The starting design is a 68-residue minibinder aimed at an 8-oxo-dGTP diphosphatase from Maricaulaceae.

Target sequence: MSDAIPVFGTPDGEAPYRPRPAAYGLLSDTRAKLAVVRIAEETGTEHDLPGGALEAGETPEAALAREIVEETGLALAGTPRLIARADHYWIKPDGTRLLNRAHYFAATPGGDIGGKIEDNHTLVWLAPEEAIGLMRHDAAAWAIGQWLRR

Starting design: MRFRFFDLRKFDISELEKIKPESITFREFRQLLRYVLKNGDPENFDPFFLVLKKLASEFFEYFLERPP

Modelled complex:
Amino acid sequence: MSDAIPVFGTPDGEAPYRPRPAAYGLLSDTRAKLAVVRIAEETGTEHDLPGGALEAGETPEAALAREIVEETGLALAGTPRLIARADHYWIKPDGTRLLNRAHYFAATPGGDIGGKIEDNHTLVWLAPEEAIGLMRHDAAAWAIGQWLRR
Amino acid sequence: MRFRFFDLRKFDISELEKIKPESITFREFRQLLRYVLKNGDPENFDPFFLVLKKLASEFFEYFLERPP
């Protein structure tokens, strides 16, 4: 019937969550490995798909391209294809309450064009099974599963 | 059965083999994957690990077919 957007996590209490539209890339190489950003945190290492929040007035496609350059230095080749949407509830350590509203795009990595600015992010290439296990967020792991089915 | 990944070594092998994918959450499945990846030396023939590896493979197909 209709394709409902899955929601990960459970909202806590009565306080509202601020919507955070975001775009993430499923960038595969010729070995079918996925680009993943490994993030150094004080509590240990986290893994995310490259991407992030939309800026004011930005389309999801524009945000995708910008974030991937900023996090990895990679350009995109061709046109990204939206393959999945998912929402997840997220309470940051500072107490900020977000409903992350993710757009997941299949995209082809282009060359490294420079412009990476995120010093604590390291681009790694993981097998999809590895990425599903390691993703910080359940929503991202689910999206990799959707990418594998397509 | 309640699946607590940090307590897996308390289960005997026959109990592990009975766990069904519908009795665990997607998050628990992901924890199983991480365990298998961390211990995935090709020369690891520990029977406990081999059962977990088999479960991860079977559950992978289940969770790819289902929304959360």

The binder's second helix lays Phe26, Arg27, Arg30, Leu33, Arg34 and Leu37 along the target surface from Glu130 to Trp142. Phe60, in its third helix, and Leu64, in the tail, meet a neighbouring patch around the target's Leu148, while the binder's Pro68 reaches target Phe8. All structures and outcomes here are computed, not measured, and real binding may differ. Each candidate is compared with the working design, the best so far. Mutations always refer to the binder.

## Candidate 1

Arg30Tyr replaces an arginine that forms a salt bridge with target Asp138 and hydrogen-bonds to the backbone of Ile132, Gly133 and Met135. Leu33Met and Pro68Phe alter contacts with the target's Ile132 and Phe8, respectively. The candidate scores far below the starting design and has no reliable placement. Losing the arginine's polar network is a plausible cause, though the mutations cannot be separated.

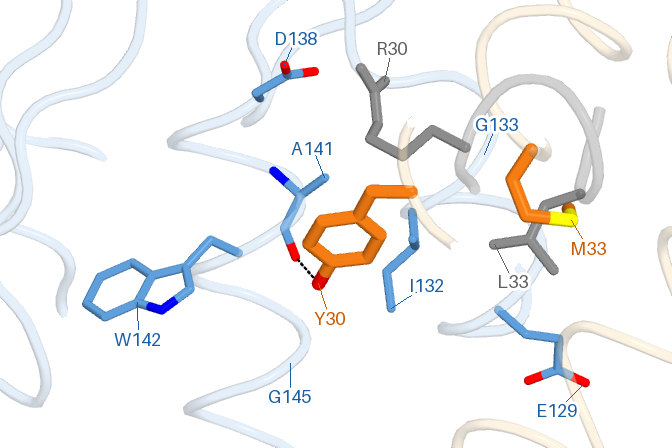
Arg30Tyr and Leu33Met near target Ile132 and Asp138, with old side chains gray, new ones orange and target residues blue. Only one of the repeated predictions is pictured each time, with dashes for its possible hydrogen bonds; only those that persist from model to model count as bonds in the text.

## Candidate 2

Phe26Met, Leu33Arg and Phe60Tyr change hydrophobic residues: the first rests against target Trp142, the others against Ile132. The predicted effect is strongly negative, and the binding position becomes uncertain. Bringing charge or a hydroxyl to a nonpolar patch may be costly.

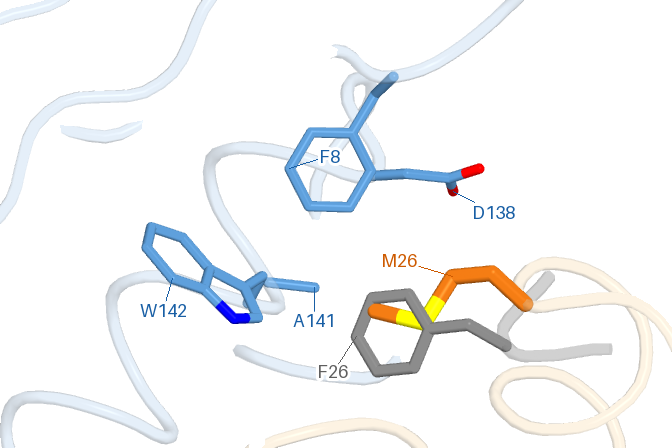
Phe26Met beside target Asp138, Ala141 and Trp142.

## Candidate 3

Phe26Asn removes the ring touching target Asp138, Ala141 and Trp142, and Leu64Ile reshapes a contact with Gly145, Leu148 and Arg149. The pair is predicted to be very damaging, with no dependable docking. A small polar asparagine probably cannot cover the surface as the ring does.

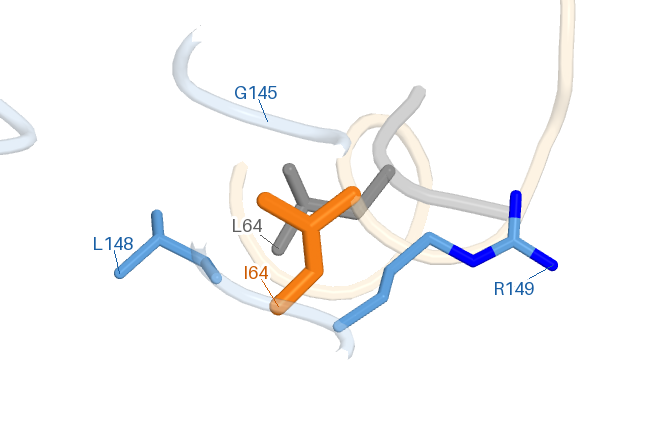
Leu64Ile beside target Gly145, Leu148 and Arg149.

## Candidate 4

Leu37Tyr enlarges a residue touching target Glu130, while Gly40Met changes a loop position without lasting target contact. The modelled interaction gets stronger, and both mutations enter the working design. Tyr37 lies against Glu129 as well as Glu130, whereas Met40 stays off the target. The ring's wider reach may explain the gain, but an indirect contribution from Met40 remains possible.

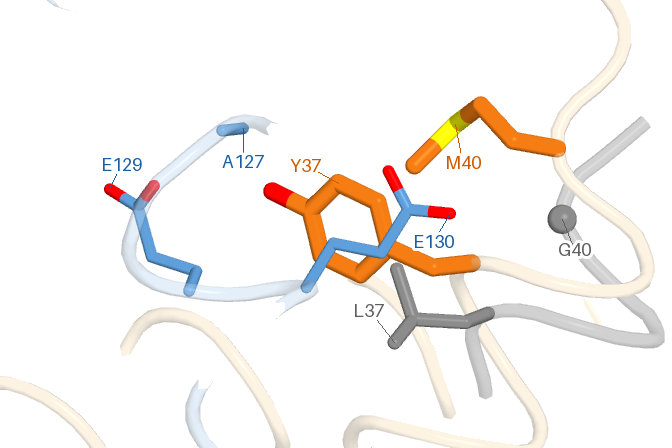
Leu37Tyr and Gly40Met, with target Ala127, Glu129 and Glu130.

## Candidate 5

Leu55Ile and Ala56Val change third-helix residues with no stable target contact. Leu64Gly removes a side chain resting on target Gly145 and Leu148. This candidate is superior by the score, and all three mutations are kept.

Val56 now touches target Glu129, which also gains a salt bridge from binder Lys53. Gly64's backbone hydrogen-bonds to target Gln146, and binder Phe60 trades Glu129 and Leu148 for Gly145 and Arg149. Removing bulk may let the helix settle differently.

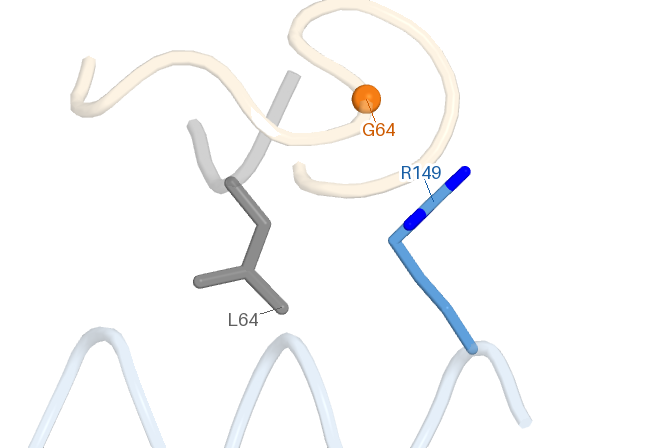
Leu64Gly near target Arg149, with the old binder overlaid on the new pose.

## Candidate 6

Tyr37Glu replaces the ring now lying across target Ala127, Glu129 and Glu130. Glu65Leu removes a salt-bridge partner of target Arg150. The candidate scores far below the working design and cannot be placed reliably. Both changes look electrostatically unfavorable: one puts an acid beside acids, and the other breaks a charge pair.

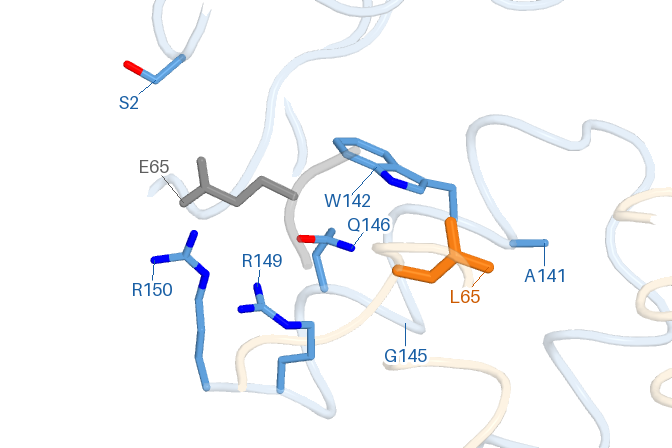
Glu65Leu near target Arg149 and Arg150, with the variant overlaid on the earlier pose.

## Candidate 7

Arg30Leu removes the charge facing target Asp138, and Arg66Val changes a residue whose backbone hydrogen-bonds to target Trp142. The predicted effect is sharply negative, leaving no trustworthy complex. Leucine cannot supply the arginine's side-chain hydrogen bonds, which may account for the drop.

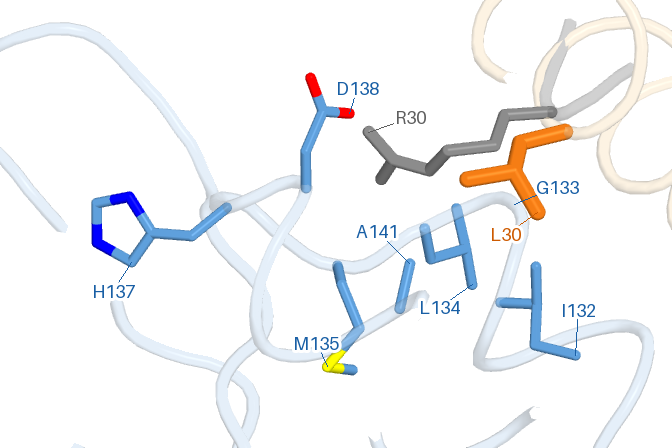
Arg30Leu near target Met135 and Asp138, with the variant overlaid on the earlier pose.

## Candidate 8

Arg30Val and Lys53Ala remove the partners of target Asp138 and Glu129, while Pro68Gly changes a residue that only grazes Trp142. The combination is predicted to be severely damaging, and its placement is unresolved. Leaving both target acids unpaired is a likely reason.

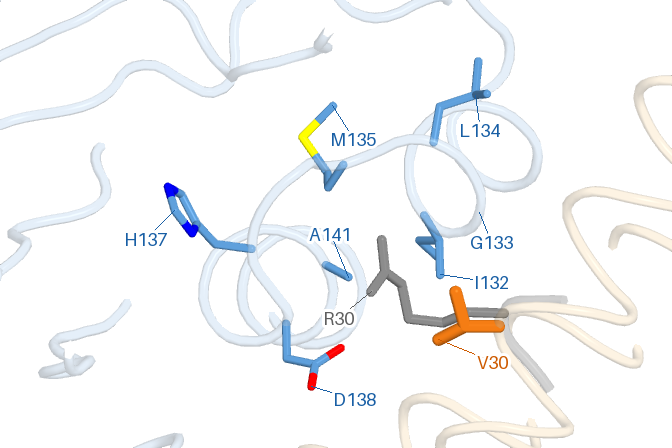
Arg30Val near target Met135 and Asp138, with the variant overlaid on the earlier pose.

## Candidate 9

Arg27Lys changes a residue that now has no persistent target contact. Glu65Asp shortens the partner of target Arg150, and Arg66His alters the residue bonded through its backbone to Trp142. The modelled interaction gets weaker.

Lys27 pairs with target Asp138 and Asp65 with Arg149. However, His66 comes away from the target, and the binder loses its Lys53 salt bridge and Gly64 hydrogen bond. These losses apparently outweigh the new pairs.

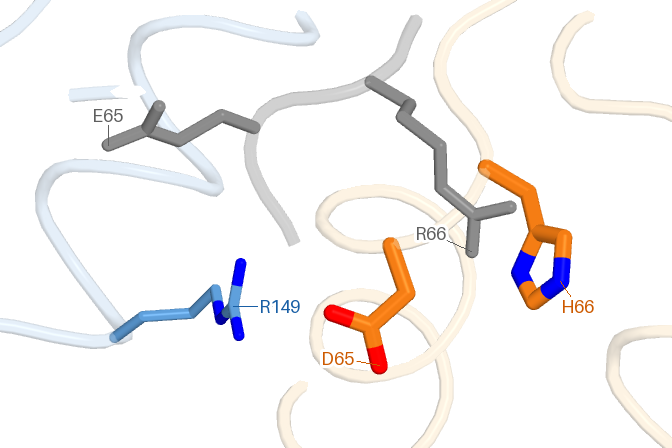
Glu65Asp and Arg66His near target Arg149, with the old binder overlaid on the new pose.

## Candidate 10

Arg30Phe puts a ring in place of the partner of target Asp138, and Arg66Ile changes the residue bonded to Trp142. The candidate is far inferior by the score, with no credible docked position. Hydrophobic bulk again seems a poor substitute for charge at position 30.

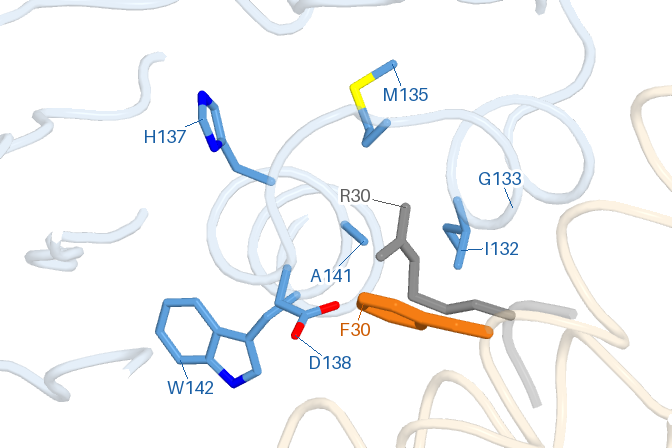
Arg30Phe near target Met135 and Asp138, with the variant overlaid on the earlier pose.

## Candidate 11

Val56Trp enlarges a contact with target Glu129, and Gly64Tyr adds a ring where the backbone bonds to Gln146. The predicted effect is strongly negative.

Trp56 hydrogen-bonds to target Glu129, and Tyr64 to the backbone of Ala141. Yet binder Phe60 leaves target Ile132, and the Lys53 salt bridge and Arg66 backbone bond disappear. The large rings probably make their contacts by displacing better ones.

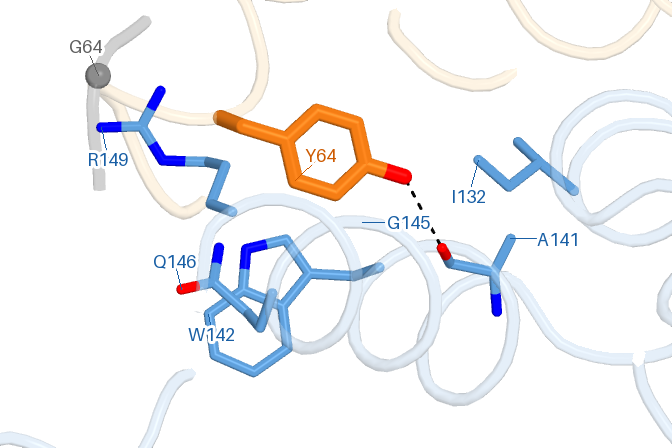
Gly64Tyr near target Ala141, Trp142 and Arg149, with the old binder overlaid on the new pose.

## Candidate 12

Phe60Leu shrinks the residue against target Ile132, Gly145 and Arg149, while Pro67Ala changes one touching Pro6 and Phe8. The candidate scores below the working design. Leu60 exchanges Arg149 for Leu148, Ala67 exchanges Phe8 for Trp142, and binder Gly64 and Arg66 lose their backbone bonds. A smaller side chain and a more flexible tail may both loosen the fit.

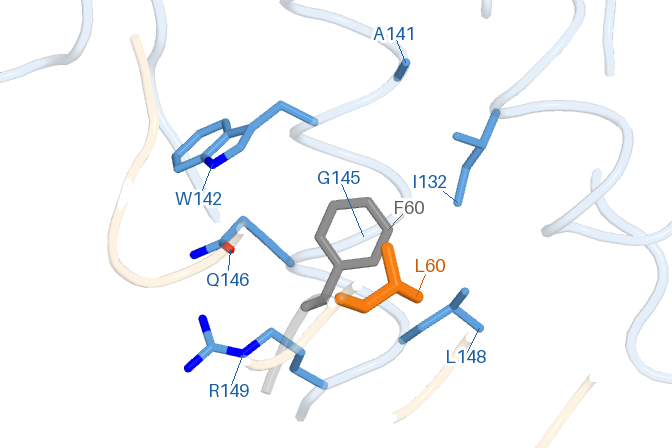
Phe60Leu among target Ile132, Gly145, Leu148 and Arg149.

## Candidate 13

Arg30Lys changes the partner of target Asp138, and Glu65Asp that of Arg150. The pair is predicted to be tolerated, scoring about level, and is not adopted. Lys30 keeps the salt bridge and the hydrogen bond to target Met135, though not those to Ile132 and Gly133. Asp65 pairs with target Arg149. Positive charge appears to matter most at position 30, although Asp65 could be masking a cost.

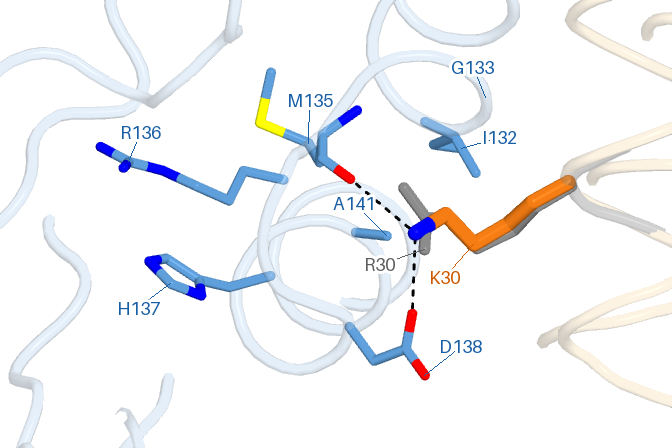
Arg30Lys beside target Ile132, Gly133, Met135 and Asp138.

## Candidate 14

Asp12Ser changes a loop residue that makes no regular target contact, and Glu65Asp again shortens the partner of target Arg150. The combination is predicted to be advantageous and becomes the working design.

Asp65 switches to target Arg149, which also gains contact with binder Glu61 and a backbone hydrogen bond from Gly64. This clustering may explain the gain. Ser12 stays off the target, but Glu65Asp is never tested alone and cannot take sole credit.

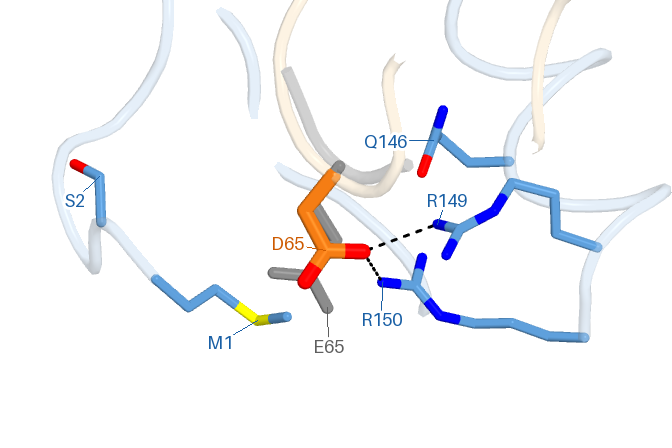
Glu65Asp beside target Gln146, Arg149 and Arg150.

## Candidate 15

Ile24Leu alters a loop residue outside the interface, and Arg66His one that now only brushes target Trp142. The modelled interaction gets weaker. His66 makes similarly faint contact, while binder Glu61 stops packing against target Arg149. These small changes do not clearly explain the decline.

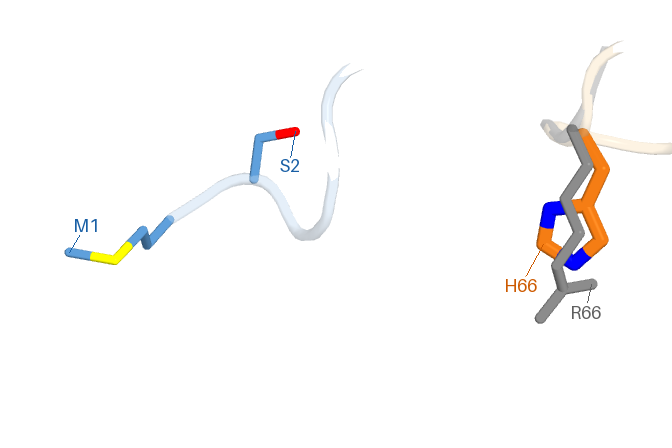
Arg66His near target Met1 and Ser2.

## Candidate 16

Phe3Ile and Lys38Ala change residues with no sustained target contact. The predicted effect is neutral, so the working design stands. Neither replacement engages the target, consistent with these positions contributing little.

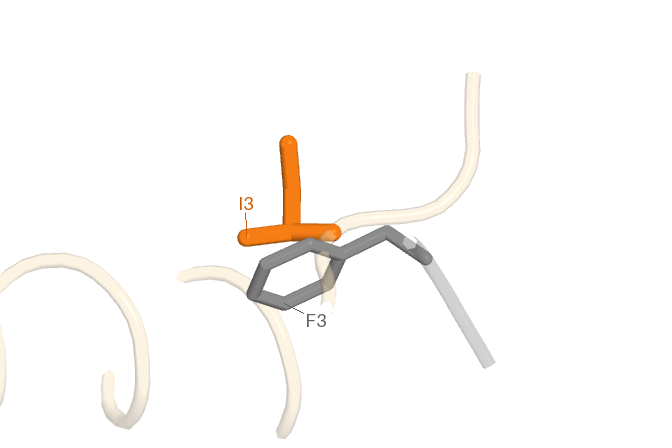
Phe3Ile, with no target residue close enough to be drawn.

## Candidate 17

Lys53Asn and Asp65Tyr remove the salt bridges to target Glu129 and Arg149. The candidate scores far below the working design. The binder shifts, and Asn53 loses touch with the target. Tyr65 lies against target Gly145, Leu148 and Arg149, but this packing seems unable to replace the charge pairs.

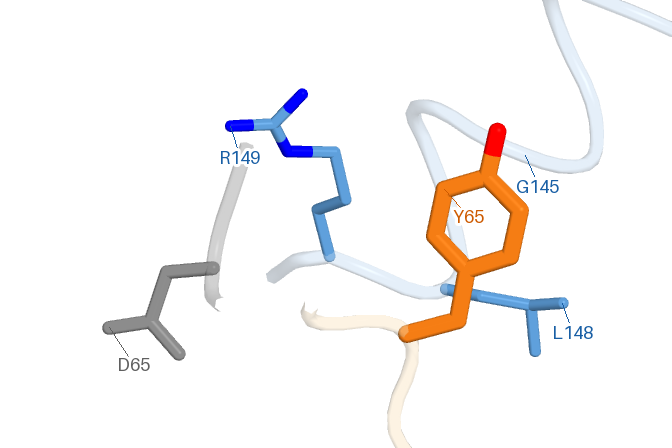
Asp65Tyr near target Gly145, Leu148 and Arg149, with the old binder overlaid on the new pose.

## Candidate 18

Phe60Ser removes the ring against target Ile132, Gly145 and Arg149, and Pro67Phe enlarges the contact with Pro6 and Phe8. The result is far inferior by the score. Ser60 retains only Gly145, Phe67 trades Phe8 for Trp142, and binder Glu61 loses its salt bridge to target Arg149. Serine probably leaves the hydrophobic patch underfilled.

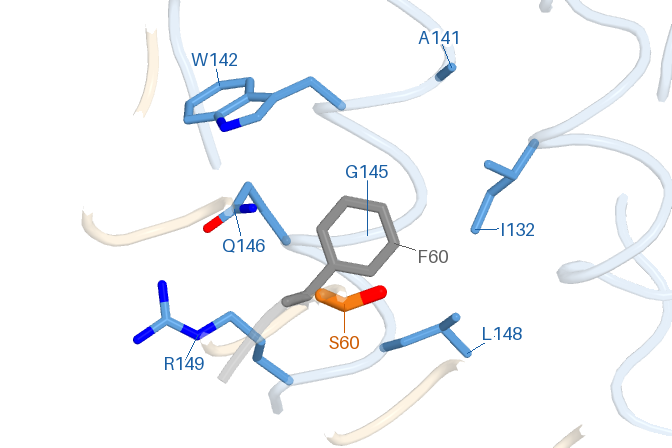
Phe60Ser among target Ile132, Gly145 and Arg149.

## What the target favors

The best design is candidate 14, carrying Asp12Ser, Leu37Tyr, Gly40Met, Leu55Ile, Ala56Val, Leu64Gly and Glu65Asp. It scores far above the start, and its interface is predicted with confidence.

Final design: MRFRFFDLRKFSISELEKIKPESITFREFRQLLRYVYKNMDPENFDPFFLVLKKIVSEFFEYFGDRPP

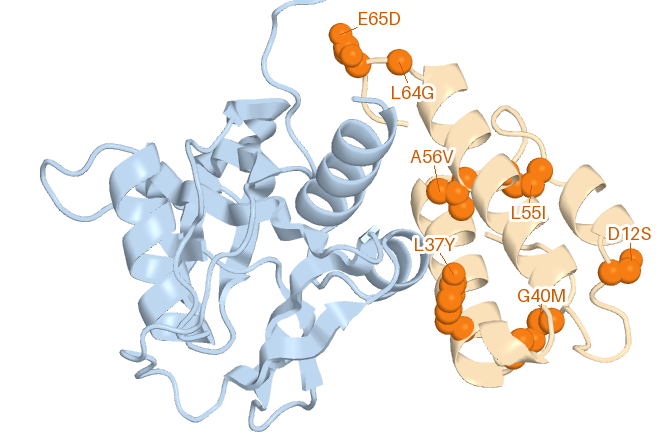
The final complex, with the target pale blue, the binder pale orange and side chains that differ from the start as orange spheres.

Because mutations come in groups, individual preferences remain inferences. The predictions favor complementary charges: arginine, or perhaps lysine, at binder position 30 for target Asp138 and the nearby backbone, lysine at 53 for Glu129, and acids at 61 and 65 for Arg149. They also favor phenylalanine at 26 against target Trp142, leucine at 33 and phenylalanine at 60 against Ile132, and tyrosine at 37 across Ala127, Glu129 and Glu130. Compact residues, valine at 56 and glycine at 64, appear to let the third helix and tail fit closely.

The predictions argue against uncharged residues at 30, 53 or 65, an acid at 37, small polar replacements for Phe26 or Phe60, and large rings at 56 and 64, whose added contacts seem to cost more than they provide.